# Reshaping a nanobody against S-ribosylhomocysteine lyase

The target was S-ribosylhomocysteine lyase from Actinomycetes, a member of the bacterial enzyme family known as LuxS. The site was a patch of helical surface and adjoining loops, mixing charged side chains, hydrophobic ones and exposed backbone.

Target sequence: MPDIDHRVMVPPFLRVAEQRTAVSGAVVYQWDFRIAQPNVSVLSLPVIHSLEHFLGSWLRLRNEFVVTVAPMGCQTGFYITAIDIGCFDEMAELVAGVLVDVIKASAVPLADPTACGQADCHSLVGAQRVAEWLLARRAEWKLTTLEVESFGCP

Starting nanobody: QVQLQESGGGLVQAGGSLRLSCTASGRTDSLSVMGWFRQAPGKDREFVAAILLVNGSTDNAGSVKGRFTISRDNAKNTVYLQMNSLKPEDTAVYYCAASEMRVLDIEDEYDYWGQGTQVTVSS

Every structure and every verdict on binding here came from prediction, and none was measured. Numbering runs sequentially along each chain and follows no antibody scheme.

The starting nanobody used all three of its binding loops. CDR1 and CDR2 met the target between S123 and E132, with CDR2 also reaching target I103. CDR3 touched the same helix and extended to target I35 and V42. Each design was made from the best sequence so far, called the template, and compared with it. Replacements always refer to the nanobody.

## 1. L52Y/N55W

The first design put aromatic rings at two CDR2 positions. L52 had rested against target V125, Q128 and R129, while N55 hydrogen-bonded to the backbone of target I103.

By the model, this design was far less likely to bind, and it had no reliable placement on the target. The rings may have been too bulky, though either could have been responsible.

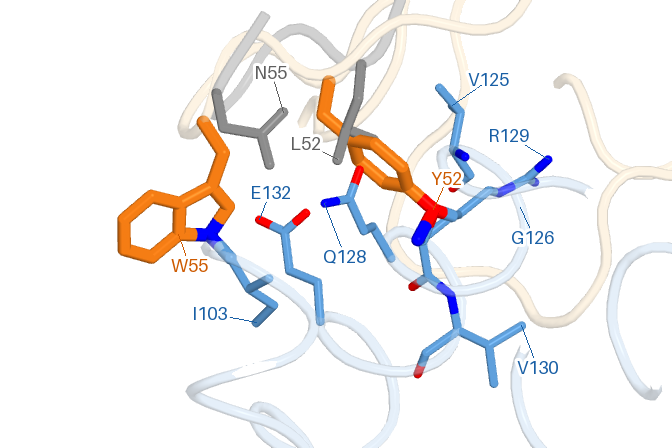
L52Y/N55W near target I103, V125, Q128 and R129, with old side chains in gray, new ones in orange and target residues in blue. Only one of the repeated predictions is pictured each time, with dashes for its possible hydrogen bonds; the text follows the consensus of the predictions, so the two can differ.

## 2. N55L/E100D

N55L removed the amide that bonded to the backbone of target I103. E100D shortened a CDR3 residue whose own backbone bonded to target R129.

Predicted binding became far less likely, with no convincing arrangement of the complex. Leucine is close to asparagine in size, but its side chain cannot hydrogen-bond. That offered one explanation, although this design could not separate the replacements.

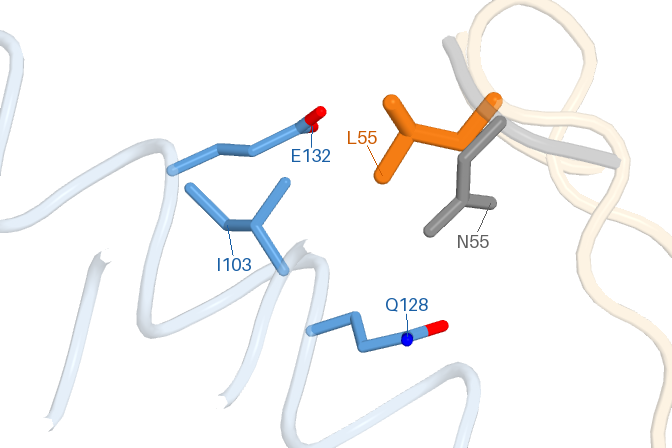
N55L beside target I103, Q128 and E132.

## 3. D59E/I106L

Both replacements were conservative. In CDR2, D59 lay against target S123 and V125, hydrogen-bonding to S123 and to the backbone of L124 and V125. In CDR3, I106 touched target V42.

The model rated the pair far less likely to bind and could not settle on a pose. Aspartate is well suited to capping the exposed backbone NH groups at the start of a helix, and glutamate's extra carbon may have spoiled that geometry. I106L could also have contributed.

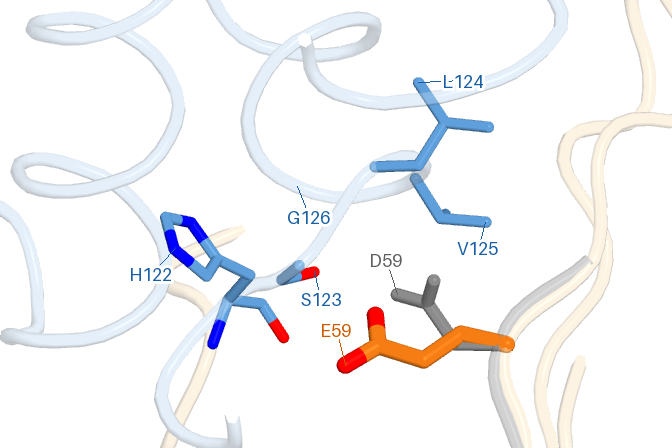
D59E overlaid on the template's pose, near target S123, L124 and V125.

## 4. T58S/E100D

T58S removed a methyl group from a CDR2 residue that only grazed target V125. It came with E100D, at the position whose backbone bonded to target R129.

This design was more likely to bind, by the model, and became the template. S58 still grazed target V125, D100 made no consistent contact, and nanobody L52 lost its packing against target R129. These contacts did not explain the gain. Since E100D was tolerated here, however, N55L became the likelier culprit in design 2.

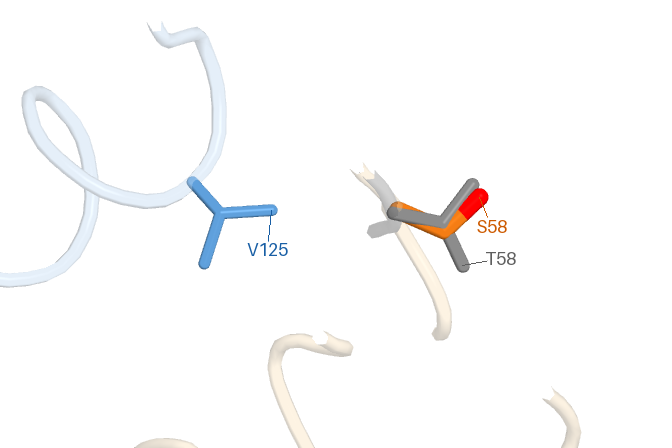
T58S next to target V125.

## 5. D59L/L104Q

D59L put a hydrocarbon in place of the carboxylate that bonded to target S123, L124 and V125. L104Q made a CDR3 residue polar where it had leaned on target W133.

The result was far less likely to bind in the prediction, which yielded no dependable pose. Leucine could not have supplied aspartate's hydrogen bonds, and glutamine may have been a poorer partner for the tryptophan ring.

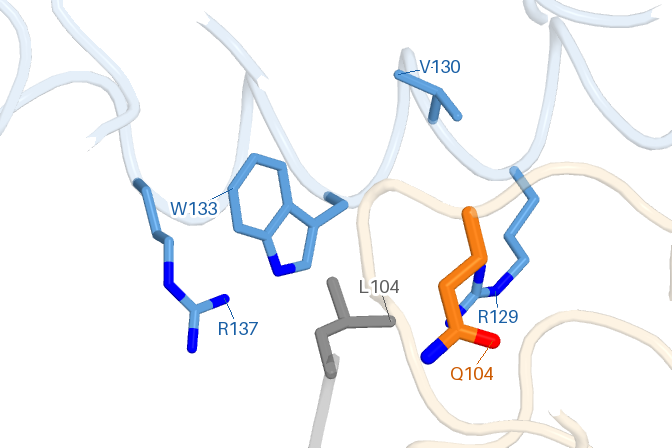
L104Q overlaid on the template's pose, near target R129, V130, W133 and R137.

## 6. S57Y

A lone replacement enlarged S57 in CDR2, which sat against target L124 and hydrogen-bonded to target Q128.

That was enough to make binding far less likely, according to the model, and the nanobody's position became uncertain. Tyrosine keeps a hydroxyl but carries it at the far end of a large ring, which probably did not fit where serine had.

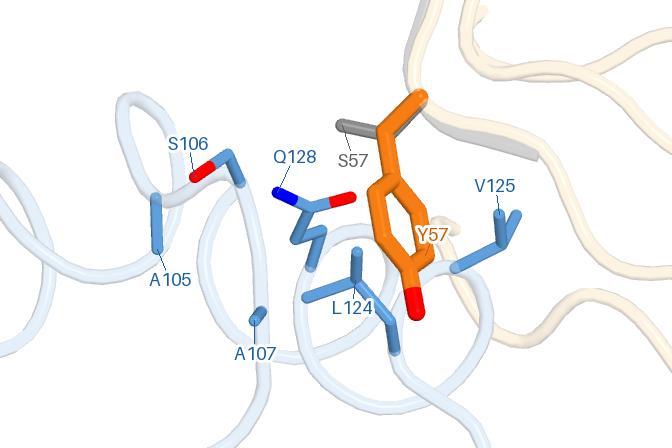
S57Y overlaid on the template's pose, near target A105, L124 and Q128.

## 7. N55K

Here N55, the partner of the target's I103 backbone, became a long, positively charged lysine.

The model judged this design far less likely to bind and found no trustworthy pose. With nothing else changed, the loss belonged to position 55. Together with the tryptophan and leucine designs, it suggested that this backbone contact called for a short polar side chain.

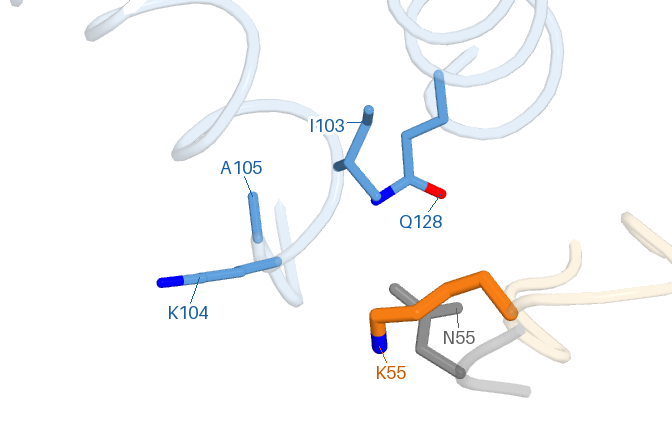
N55K beside target I103, K104, A105 and Q128.

## 8. L104I

L104, which lay against target W133, was exchanged for its isomer isoleucine, moving the side chain's branch closer to the backbone.

Binding was predicted to be more likely, and L104I joined the template. I104 itself only brushed target W133 and R137, but the backbone of neighboring nanobody V103 now hydrogen-bonded to both. Nanobody I106 also traded a contact with target L43 for one with I35. The benefit probably came from a shift in how CDR3 sat.

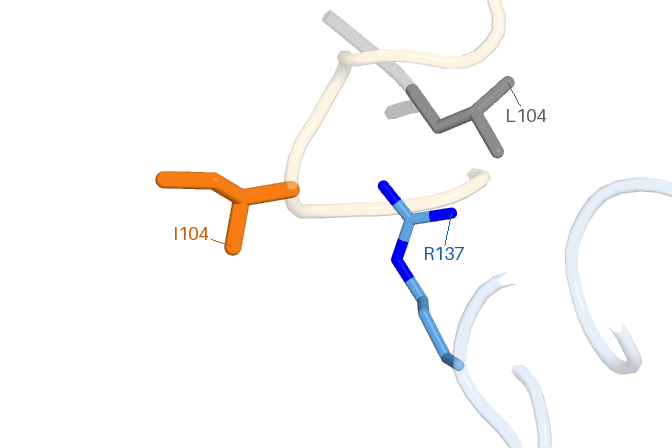
L104I near target R137, with the earlier nanobody overlaid on the new pose.

## 9. V54S/E107L

V54S added a hydroxyl at a CDR2 position that had skimmed target I103 and E132. E107L removed a charge from a CDR3 residue resting on target S41.

By the model, the pair was more likely to bind, and both replacements were carried forward. S54 hydrogen-bonded to target E132, while L107 covered target V40 as well as S41. Elsewhere in the nanobody, L52 gained packing against target R129 and E132, S32 lost its bond to target E132, and I106 left target I35. Each new side chain seemed to suit its neighbors, but neither could be credited alone.

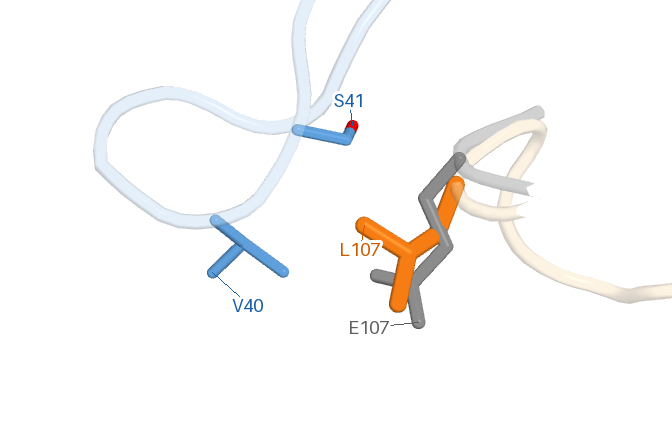
E107L beside target V40 and S41.

## 10. L52K/L107Q

Two leucines gave way to polar residues. L52 had been nestled against target Q128, R129 and E132, and L107 against target V40 and S41.

This design came out far less likely to bind in the model. K52 formed a salt bridge with target E132 and still touched Q128, but lost R129, while Q107 held no lasting contact. An exposed salt bridge competes with water, and this one apparently could not make up for the lost packing.

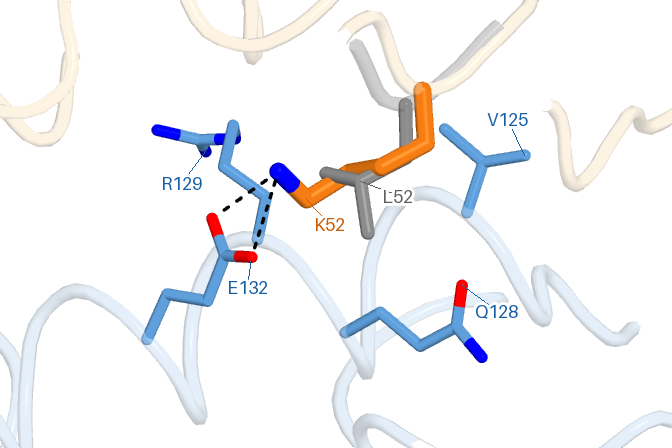
L52K among target V125, Q128, R129 and E132.

## 11. S58G/I106L

S58G removed a side chain at the fringe of target V125. I106L reshaped one that by now fitted against target A36, V130 and W133.

The model found this design less likely to bind. G58 remained marginal, and L106 touched target I35 and A36, leaving the helix. Hydrogen bonds from nanobody S99, V103 and D105 to target R129, R137 and S41, respectively, also disappeared. The losses clustered in CDR3, pointing toward I106L, although glycine's flexibility may have mattered too.

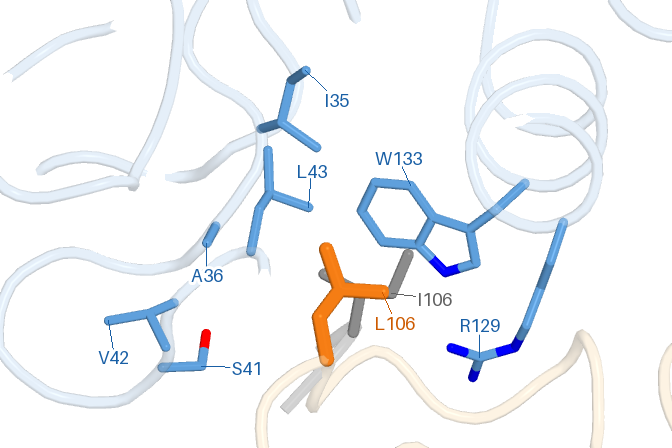
I106L near target I35, A36, R129 and W133.

## 12. I104F/E109Y

This design brought two aromatic rings into CDR3. I104 had lightly touched target W133 and R137, and E109 had hydrogen-bonded to target S44.

Together they made binding less likely, by the model. F104 packed against target W133, and nanobody D108 picked up target S44 as Y109 lost steady contact. However, nanobody V103 lost its backbone bonds to target W133 and R137, and nanobody D105 its bond to target S41. The new packing may have come at the expense of the loop's overall fit.

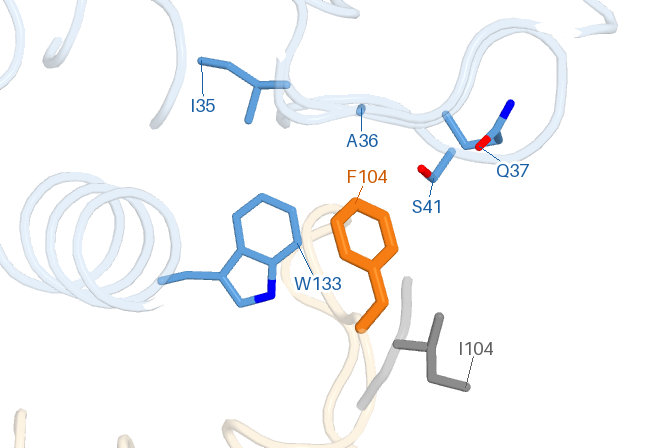
I104F near target I35, A36, Q37 and W133, with the earlier nanobody overlaid on the new pose.

## 13. S57Y/D59Y

Tyrosines replaced both S57, the partner of target L124 and Q128, and D59, which bonded to target S123 and the adjoining backbone.

The prediction made this nanobody far less likely to bind and left its placement unresolved. S57Y had done the same alone, so the result said little about D59Y except that it offered no rescue.

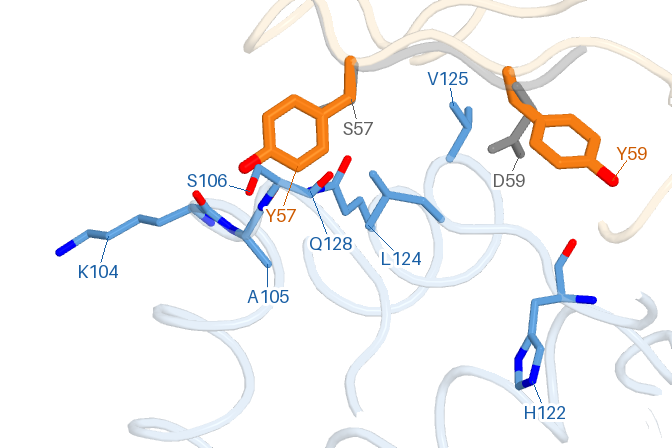
S57Y/D59Y overlaid on the template's pose, near target A105, L124, V125 and Q128.

## 14. S57R/D59G

The same positions now changed in opposite directions. S57, beside target L124 and Q128, grew into arginine, while D59 lost the side chain that reached target S123 through V125.

Once more the model found binding far less likely, and no credible complex emerged. Crowding at position 57, loss of the helix cap at position 59, or both could have accounted for it.

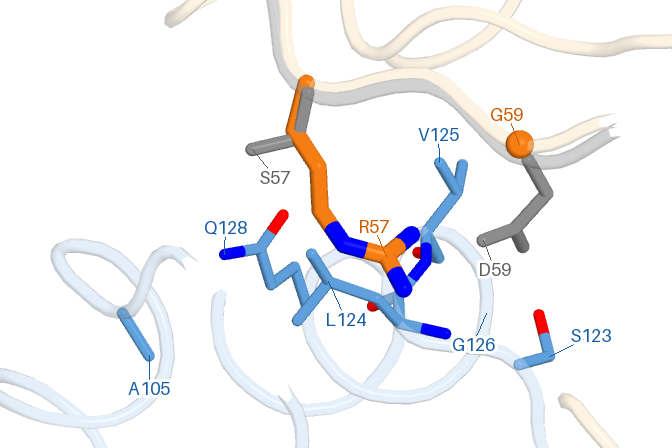
S57R/D59G overlaid on the template's pose, near target S123, L124, V125 and Q128.

## 15. D59I/E109W

Two acidic residues became hydrophobic: D59, bonded to target S123 through V125, and E109, bonded to target S44.

The design was far less likely to bind, by the model, and lacked a well-defined pose. Every design that altered D59 had lost its pose, which suggested a specific need for aspartate, though each had carried a second replacement.

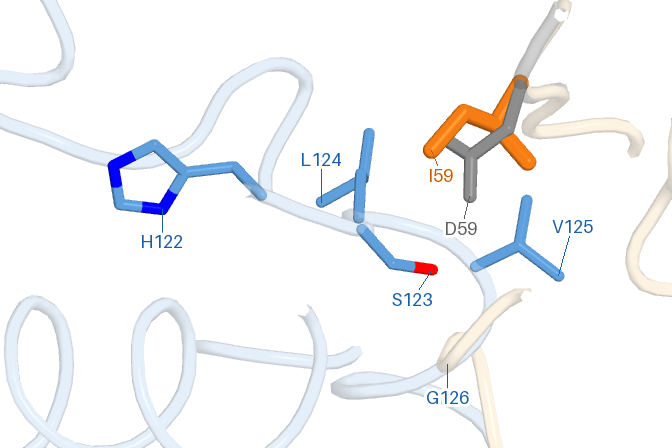
D59I overlaid on the template's pose, near target S123, L124 and V125.

## 16. E109Y

E109Y returned on its own, replacing the carboxylate that hydrogen-bonded to target S44.

The model rated it less likely to bind than the template. Y109 lost that bond and only grazed target R129. Nanobody S32 gained a bond to R129, but nanobody V103 lost its bond to target W133, and L107 slipped off target V40. Glutamate probably helped hold CDR3 in place, and its loss may have explained some of design 12's decline.

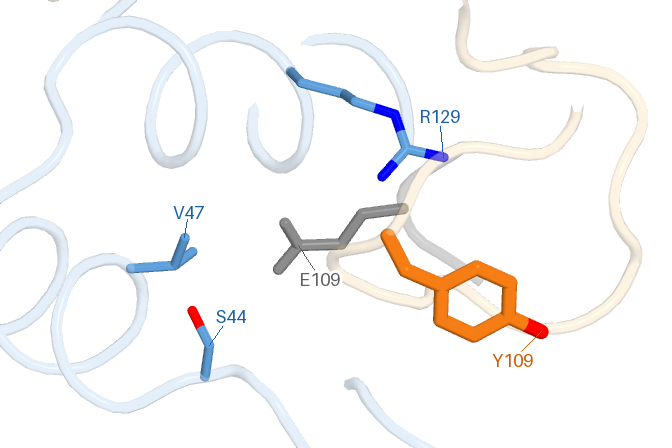
E109Y near target S44, V47 and R129.

## 17. S57N/E109D

S57N modestly enlarged the polar residue facing target L124 and Q128. E109D kept the charge but shortened the side chain that reached target S44.

Binding was far less likely in the model's estimate. N57 preserved serine's contacts and added a bond to the backbone of target A105, while nanobody D105 and I106 gained contacts with target Q37 and I35, respectively. However, D109 had no stable partner, and nanobody S99 lost its bond to target R129. Aspartate may have been too short, but the contacts did not explain so large a drop.

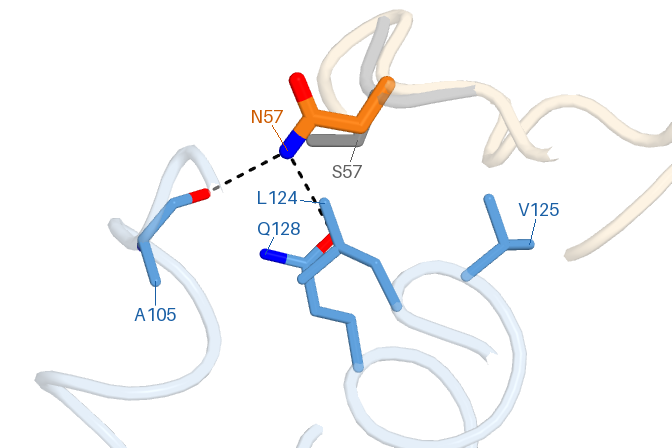
S57N beside target A105, L124, V125 and Q128.

## What this target wants from a binder

The best sequence was design 9, carrying V54S/T58S/E100D/L104I/E107L. By the model, it was far more likely to bind than the starting nanobody, and its interface was predicted with confidence.

Final nanobody: QVQLQESGGGLVQAGGSLRLSCTASGRTDSLSVMGWFRQAPGKDREFVAAILLSNGSSDNAGSVKGRFTISRDNAKNTVYLQMNSLKPEDTAVYYCAASDMRVIDILDEYDYWGQGTQVTVSS

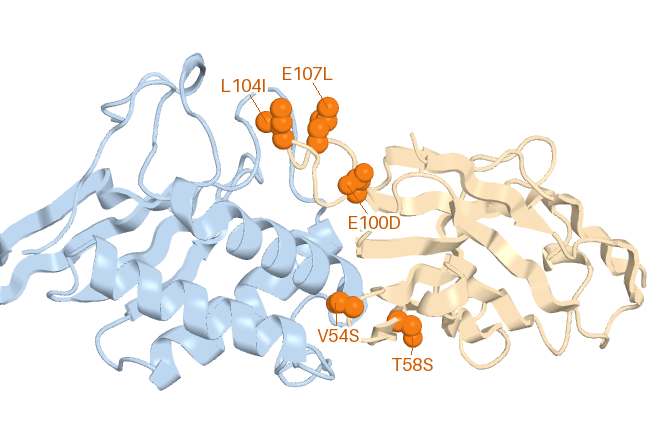
The whole final complex, with the target in pale blue, the nanobody in pale orange and side chains that differ from the start as orange spheres.

In CDR2, the predictions favored short polar side chains: N55 for the target's I103 backbone, S57 for target Q128, and D59 for the start of the helix at target S123 through V125. Single replacements supported the first two, while the evidence for D59 came from pairs. The best design also placed a hydrophobic L52 along the helix and the hydroxyl of S54 at target E132.

In CDR3, they favored branched hydrophobic residues: I104 beside the loop's backbone bonds to target W133 and R137, I106 against target A36, V130 and W133, and L107 over target V40. Glutamate at position 109 supplied the reach to target S44.

The predictions argued against bulky residues at nanobody positions 55 and 57, giving up aspartate at 59, aromatic rings at 109, and making 52 and 107 both polar. A new salt bridge or hydrogen bond was no guarantee of predicted improvement when existing contacts were lost along the way.